# Mutating an antibody Fv against a ribonuclease P protein

The target, the ribonuclease P protein component from a Poribacteria bacterium: MKYEKIRRGWQFEKVYKEGSKYSDDLFVLYALPNNTKEVRIGLTVTKKIGKSVQRNRIKRLIREAIRLTDGILPGNDIVVVARKSSAKLKCYQVKNSLNQLLRRAKLIET

The starting antibody Fv: VH: EVQLQQSGTVLARPGTSVKMSCKASGYDFDHYFIHWVKQRPGQGLEWIGSIYPLVDLINYKQKFKGKAKLTAVTSASTAYMEVNSLTNEDSAVYYCTRMPQKDAGAYWGQGTLVTVSA VL: DIQMTQTTSSLSASLGDRVTIGCRASQDVGKEVNWYQQKPDGAVRLLIYYASKLDSGVPSRFSGSGSGTHFSLTISNLEQEDIGTYFCHQDYSSSHTFGSGTKLEIK

Numbering is sequential along each chain. H: and L: mark the antibody's heavy and light chains, and residues without a prefix belong to the target.

The site combines a helix bearing Glu13, Tyr16, Lys17 and Glu18, the strand residues Lys21, Val28, Tyr30, Thr44 and Val81, and nearby Thr46 and Lys48. All structures and binding changes here are computed, not measured. Each round mutates the best design so far, called the parent.

## Round 1: H:Phe33Tyr and L:Ser94His

H:Phe33 in CDR-H1 rests against Glu13 and Lys17, while L:Ser94 in CDR-L3 hydrogen-bonds to Glu13. What happens when they become tyrosine and histidine?

Result: The variant is much less likely to bind, by the model, which cannot place it reliably. Crowding around Glu13 is possible, but the two mutations cannot be separated here.

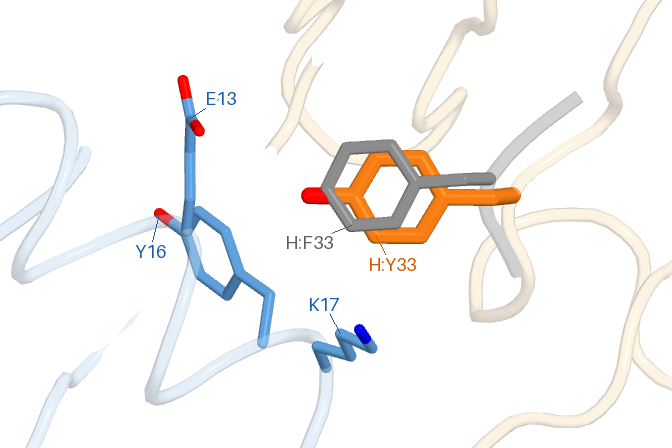
H:Phe33Tyr, with the old side chain gray, the new one orange, and target residues Glu13, Tyr16 and Lys17 blue. These views use one predicted model apiece and draw its polar contacts as dashes; the discussion ignores those that don't recur across predictions.

## Round 2: H:Lys102Pro and L:Ser94Tyr

H:Lys102 in CDR-H3 lies against Glu18. How does proline fare there, with tyrosine replacing L:Ser94, a hydrogen-bond partner of Glu13?

Result: A large predicted loss follows. With no dependable binding geometry, contacts cannot say which mutation is responsible.

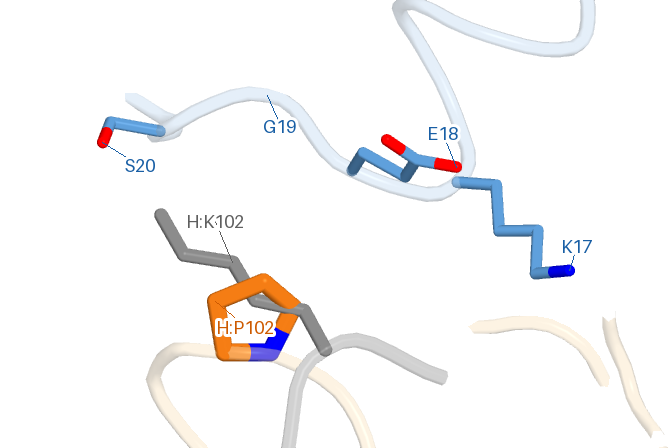
H:Lys102Pro beside Lys17, Glu18, Gly19 and Ser20.

## Round 3: H:Lys102Asp

What if the same lysine next to Glu18 becomes aspartate, with nothing else changed?

Result: The Fv is predicted to bind far more weakly. Its placement is uncertain, but a negative charge would plausibly repel Glu18.

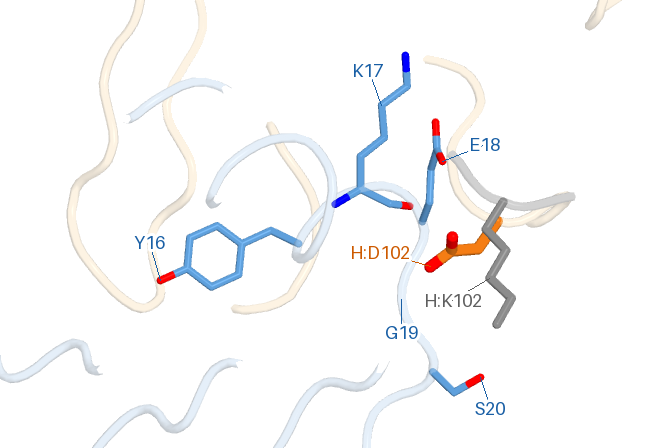
H:Lys102Asp overlaid on the parent's pose, near Lys17, Glu18 and Gly19.

## Round 4: H:Tyr52Ser

H:Tyr52 in CDR-H2 leans on Tyr16 and hydrogen-bonds to Tyr30. What does serine, with a hydroxyl but no ring, do here?

Result: This is expected to be a much weaker binder. No reliable complex emerges, though serine is probably too short to replace the ring against Tyr16.

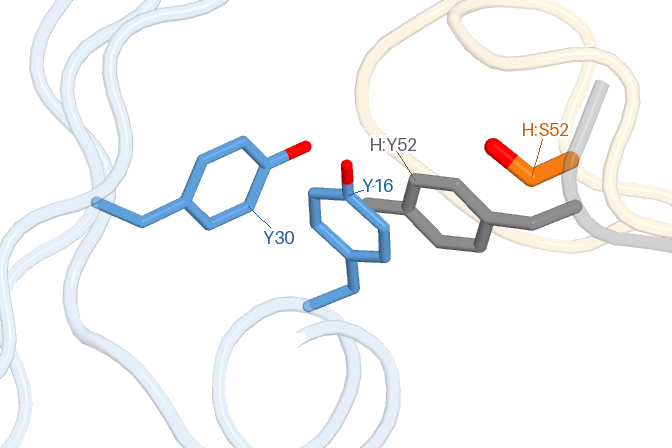
H:Tyr52Ser with Tyr16 and Tyr30.

## Round 5: H:Lys102Pro and L:Gly30Tyr

L:Gly30 in CDR-L1 has no consistent contact with the target. What comes of tyrosine there, paired with proline in place of H:Lys102 beside Glu18?

Result: By the model, binding is much less likely, and the orientation is unresolved. Proline removes a positive charge and restricts the backbone, which could explain both losses involving it, but it is not tested alone.

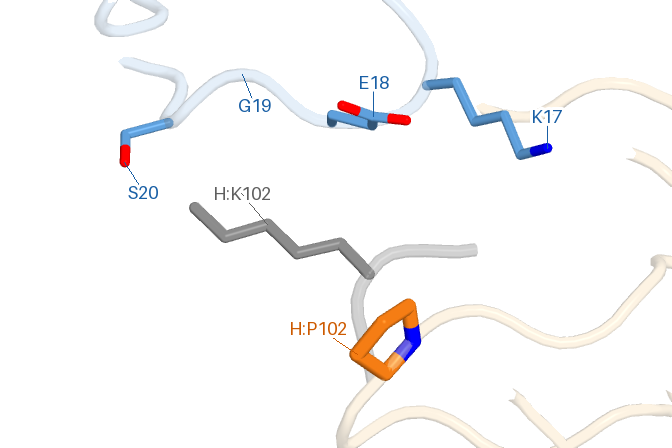
H:Lys102Pro superimposed on the parent's pose, near Lys17 through Ser20.

## Round 6: H:Asn59Tyr

H:Asn59 in CDR-H2 hydrogen-bonds to Glu13. How does tyrosine compare?

Result: The modelled interface deteriorates sharply. Tyrosine lies against Glu13 and bonds to the Gly9 backbone instead, suggesting that the compact amide's bond to Glu13 is worth more than the added surface.

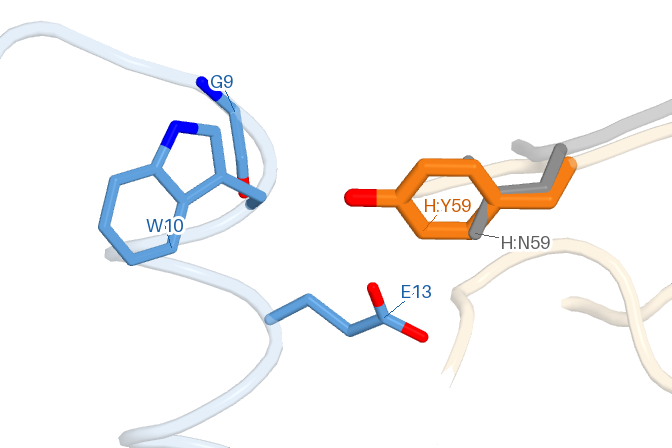
H:Asn59Tyr near Gly9, Trp10 and Glu13.

## Round 7: H:Tyr52Phe

H:Tyr52 contacts Tyr16 and hydrogen-bonds to Tyr30. What happens when only its hydroxyl is removed?

Result: The variant is predicted to bind more tightly and becomes the parent. Phenylalanine keeps the Tyr16 contact without the Tyr30 bond, and H:Asp28 gains a salt bridge to Lys21. Together with the serine result, this suggests that the ring is what counts.

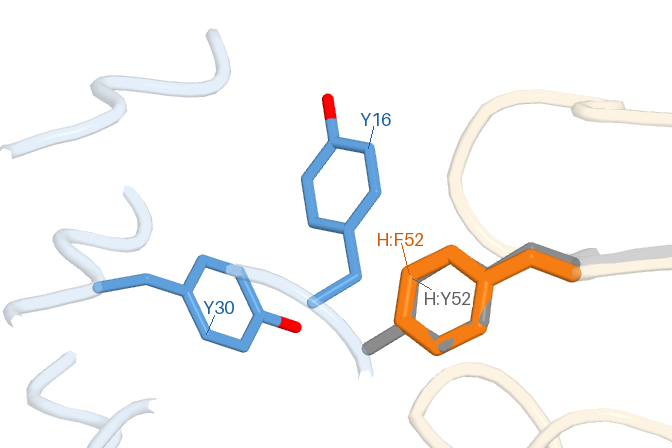
H:Tyr52Phe alongside Tyr16 and Tyr30.

## Round 8: H:Val55Leu

H:Val55 in CDR-H2 sits among Tyr16, Thr44, Thr46 and Val81. What is the effect of leucine, one carbon larger?

Result: The predicted loss is large. Leucine meets only Tyr16 and Thr44. Although L:Asp91 adds contact with Lys17, H:Leu54 leaves Tyr30, and H:Pro53 and H:Asp56 lose their bonds to Lys48. The longer side chain seems to displace the loop.

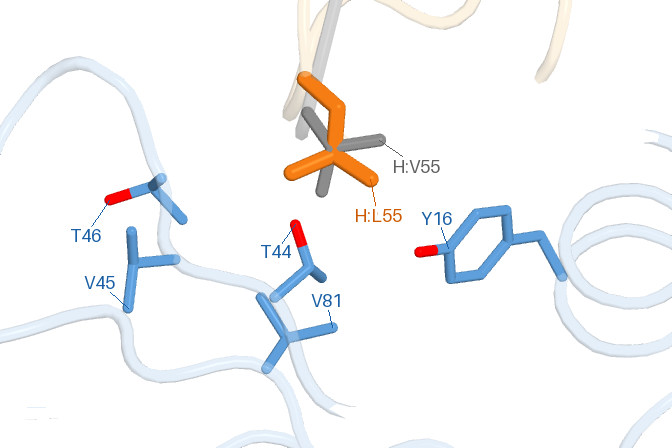
H:Val55Leu among Tyr16, Thr44, Thr46 and Val81.

## Round 9: H:Leu54Asp

In the parent, H:Leu54 of CDR-H2 touches Tyr30 and Val81. What does a charged aspartate do in its place?

Result: Predicted binding is far weaker. Aspartate bonds to Thr46 and, backbone to backbone, to Lys47. Salt bridges form from H:Asp30 to Lys48 and H:Asp56 to Lys47, but H:His31 loses Lys21, Val28 and Tyr30. The new polar links apparently cannot replace hydrophobic coverage of the strands.

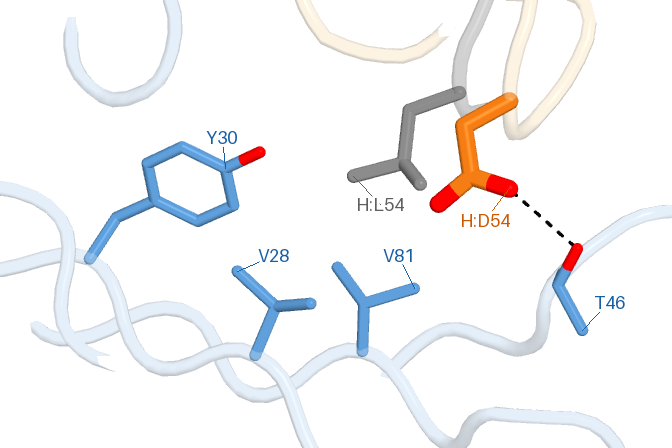
H:Leu54Asp with Val28, Tyr30, Thr46 and Val81.

## Round 10: H:His31Arg

H:His31 in CDR-H1 rests on Lys21 and Val28 and hydrogen-bonds to Tyr30. How does arginine fare?

Result: The modelled interface deteriorates. Arginine keeps Lys21 and bonds to the backbones of Tyr16 and Gly19, but gives up Tyr30 and Val28, the latter now touched by H:Leu54. The compact histidine ring probably fits the strand surface better.

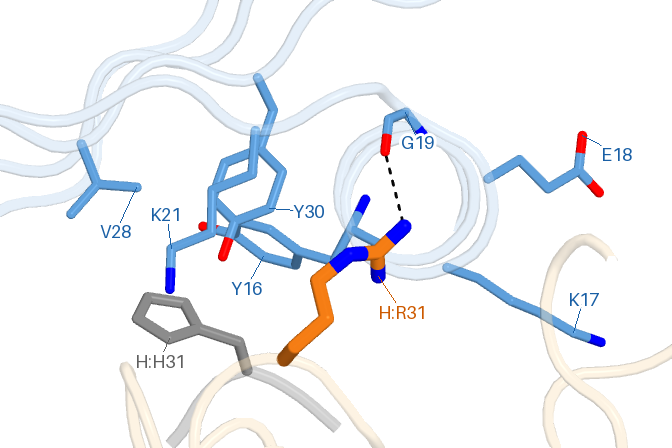
H:His31Arg near Tyr16, Gly19, Lys21, Val28 and Tyr30.

## Round 11: H:Leu57Met

H:Leu57 in CDR-H2 meets the helix at Glu13 and Tyr16. What changes with an unbranched methionine?

Result: There is a predicted gain, and the mutation is carried forward. Methionine keeps those contacts and adds Phe12, probably because its flexible, nonpolar chain reaches farther.

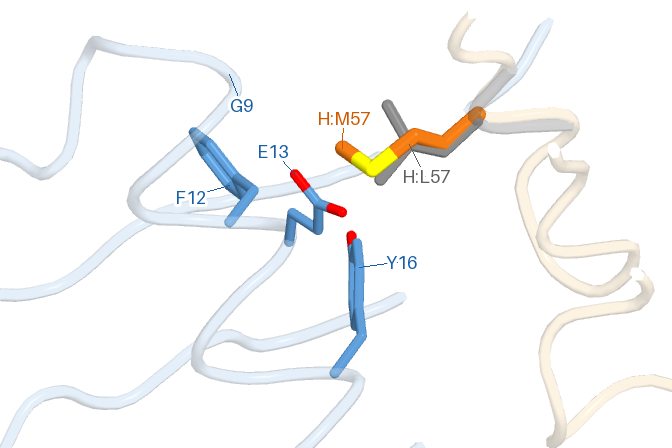
H:Leu57Met beside Gly9, Phe12, Glu13 and Tyr16.

## Round 12: H:Asp30Glu and H:Met57Phe

H:Asp30 in CDR-H1 has no lasting target contact, while H:Met57 touches Phe12, Glu13 and Tyr16. What do a longer acid and an aromatic ring do together?

Result: The modelled interface improves, and both mutations join the parent. H:Glu30 forms a salt bridge with Arg83 in a target loop. H:Phe57 trades Phe12 for Gly9, and H:Phe52 gains contact with Tyr30. The acid's reach, the ring's broad face on the helix, or both could be responsible.

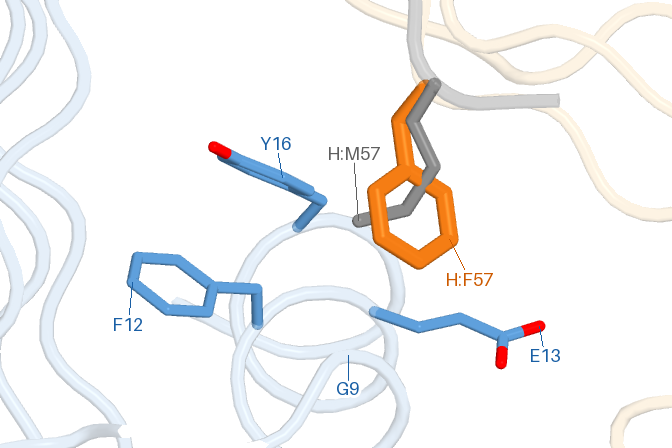
H:Met57Phe with Gly9, Phe12, Glu13 and Tyr16.

## Round 13: H:Phe33His and H:Val55Ala

H:Phe33 now spans Glu13, Tyr16 and Lys17, and H:Val55 contacts Tyr16, Thr44, Thr46 and Val81. What if they shrink to histidine and alanine?

Result: A much weaker binder is expected. Histidine loses Glu13, and alanine retains only Tyr16. The bridge from H:Asp28 to Lys21 disappears, and L:Glu32 approaches the like-charged Glu18. Looser packing at either mutated position could contribute.

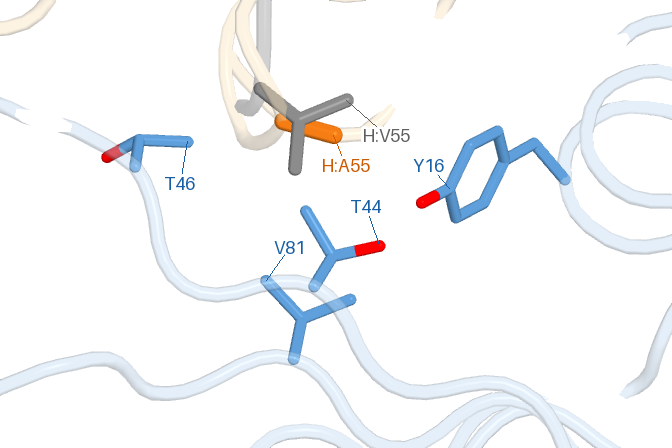
H:Val55Ala among Tyr16, Thr44, Thr46 and Val81.

## Round 14: H:Phe33Tyr

What happens when H:Phe33, lying across Glu13, Tyr16 and Lys17, gains a hydroxyl as the only mutation?

Result: The model finds binding far less likely. Tyrosine still rests on Tyr16 and Lys17, while its Glu13 contact becomes a hydrogen bond to that residue's backbone. These contacts hardly explain so large a loss, though burying a hydroxyl may be costly.

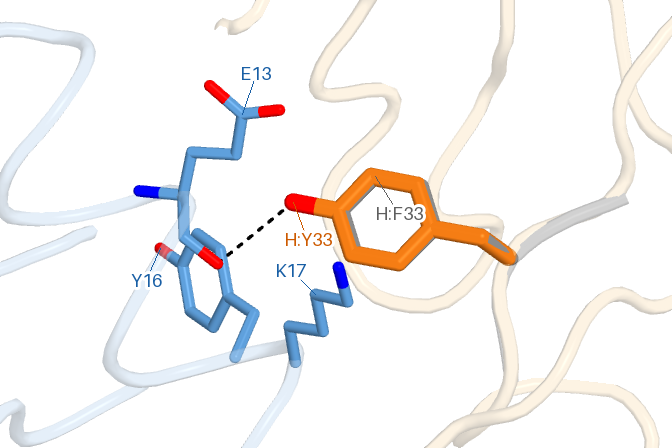
H:Phe33Tyr next to Glu13, Tyr16 and Lys17.

## Round 15: H:Phe52Leu and H:Phe57Leu

H:Phe52 touches Tyr16 and Tyr30, and H:Phe57 covers Gly9, Glu13 and Tyr16. How do two leucines compare?

Result: The modelled interface deteriorates greatly. H:Leu52 misses Tyr30, and H:Leu57 misses Gly9. H:Asp28 loses its salt bridge, H:His31 its Tyr30 bond and H:Gln101 its Lys17 contact, while L:Glu32 pairs with Lys17 but nears Glu18. One or both rings may steady the wider interface.

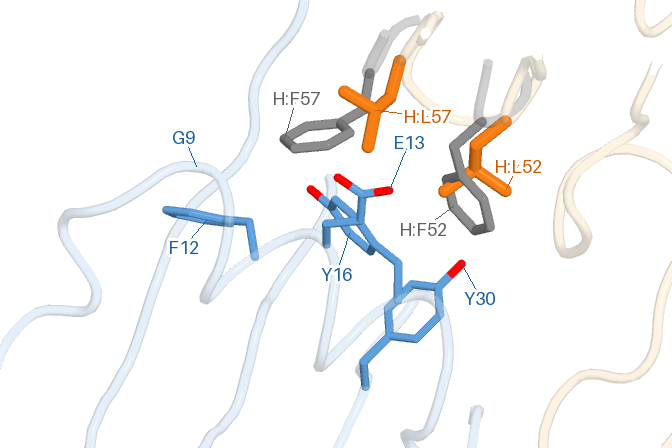
H:Phe52Leu and H:Phe57Leu with Gly9, Glu13, Tyr16 and Tyr30.

## Round 16: H:Leu54Ile and H:Phe57Val

H:Leu54 lies on Val28, Tyr30 and Val81, and H:Phe57 on Gly9, Glu13 and Tyr16. What follows from beta-branched residues at both positions?

Result: The Fv is predicted to bind much more weakly. Isoleucine loses Tyr30, though its backbone bonds to Lys48, and valine only grazes Tyr16. L:Ser94 loses its Glu13 bond, and L:Glu32 again bridges to Lys17 close to Glu18. Valine looks too short for the helix, but isoleucine may share the cost.

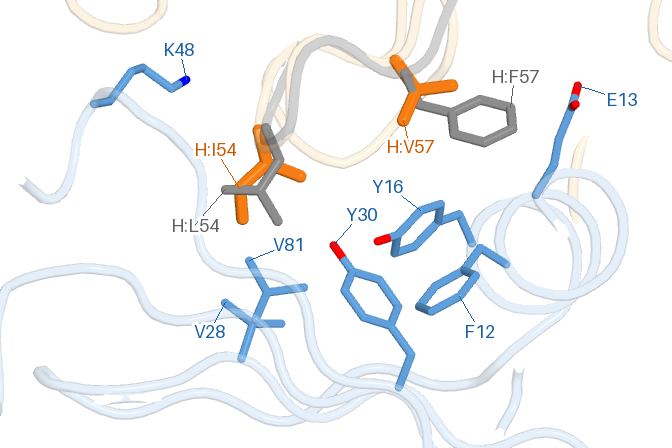
H:Leu54Ile and H:Phe57Val near Glu13, Tyr16, Val28, Tyr30, Lys48 and Val81.

## Round 17: H:Lys102Asn

What does neutral asparagine do in place of H:Lys102, which lies against Glu18?

Result: It brings a predicted loss. Asparagine leaves Glu18 to bond with the Gly19 backbone. H:Val55 loses Thr44 and Thr46, H:Leu54 picks up Thr46, and H:Asp56 switches its salt bridge from Lys48 to Lys47. Like the other mutations here, this suggests that a long, positive side chain suits Glu18.

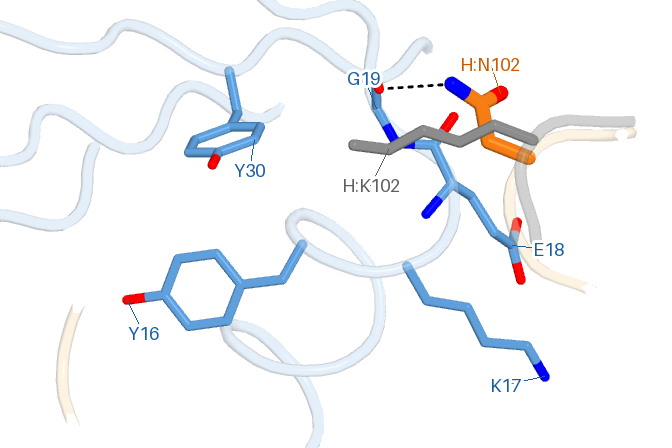
H:Lys102Asn beside Lys17, Glu18 and Gly19.

## The resulting design

The best design comes from round 12 and carries H:Asp30Glu, H:Tyr52Phe and H:Leu57Phe, the last reached through methionine. It is expected to be a much stronger binder than the starting Fv, and its interface is modelled with confidence.

Its sequence: VH: EVQLQQSGTVLARPGTSVKMSCKASGYDFEHYFIHWVKQRPGQGLEWIGSIFPLVDFINYKQKFKGKAKLTAVTSASTAYMEVNSLTNEDSAVYYCTRMPQKDAGAYWGQGTLVTVSA VL: DIQMTQTTSSLSASLGDRVTIGCRASQDVGKEVNWYQQKPDGAVRLLIYYASKLDSGVPSRFSGSGSGTHFSLTISNLEQEDIGTYFCHQDYSSSHTFGSGTKLEIK

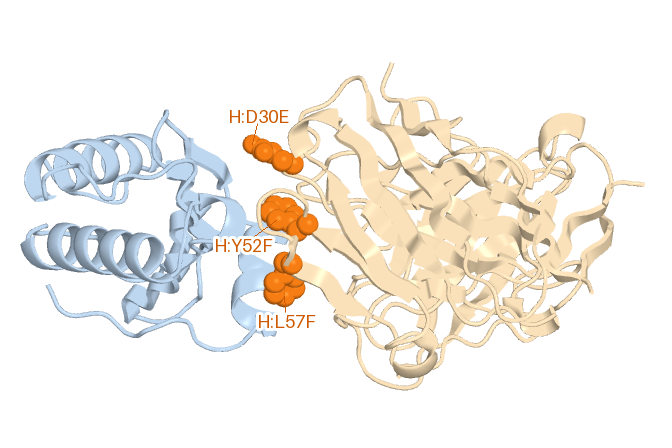
The final complex, with the target pale blue, the binder pale orange and the side chains that differ from the start as orange spheres.

## What does this target want from a binder?

The predictions favor a hydrophobic heavy-chain core around Tyr16. H:Phe33, H:Phe52 and H:Phe57 supply aromatic rings, and at the first two positions phenylalanine is preferred to tyrosine. H:Leu54 and H:Val55 cover the neighbouring strands with closely fitting aliphatic side chains, while the compact H:His31 bonds to Tyr30.

Around that core, the model favors complementary polar partners. H:Asn59 and L:Ser94 offer small hydrogen-bonding groups to Glu13, and H:Lys102 lies beside Glu18. Acids meet the target's basic residues: H:Asp28 with Lys21, H:Glu30 with Arg83, H:Asp56 with Lys48 and L:Asp91 with Lys17.

The predictions argue against replacing the core rings with small side chains, enlarging H:Val55 or H:Asn59, swapping H:His31 for arginine, putting an acid in place of H:Leu54, or removing the positive charge of H:Lys102. New hydrogen bonds and salt bridges often accompany predicted losses here, so each needs weighing against the contacts it displaces.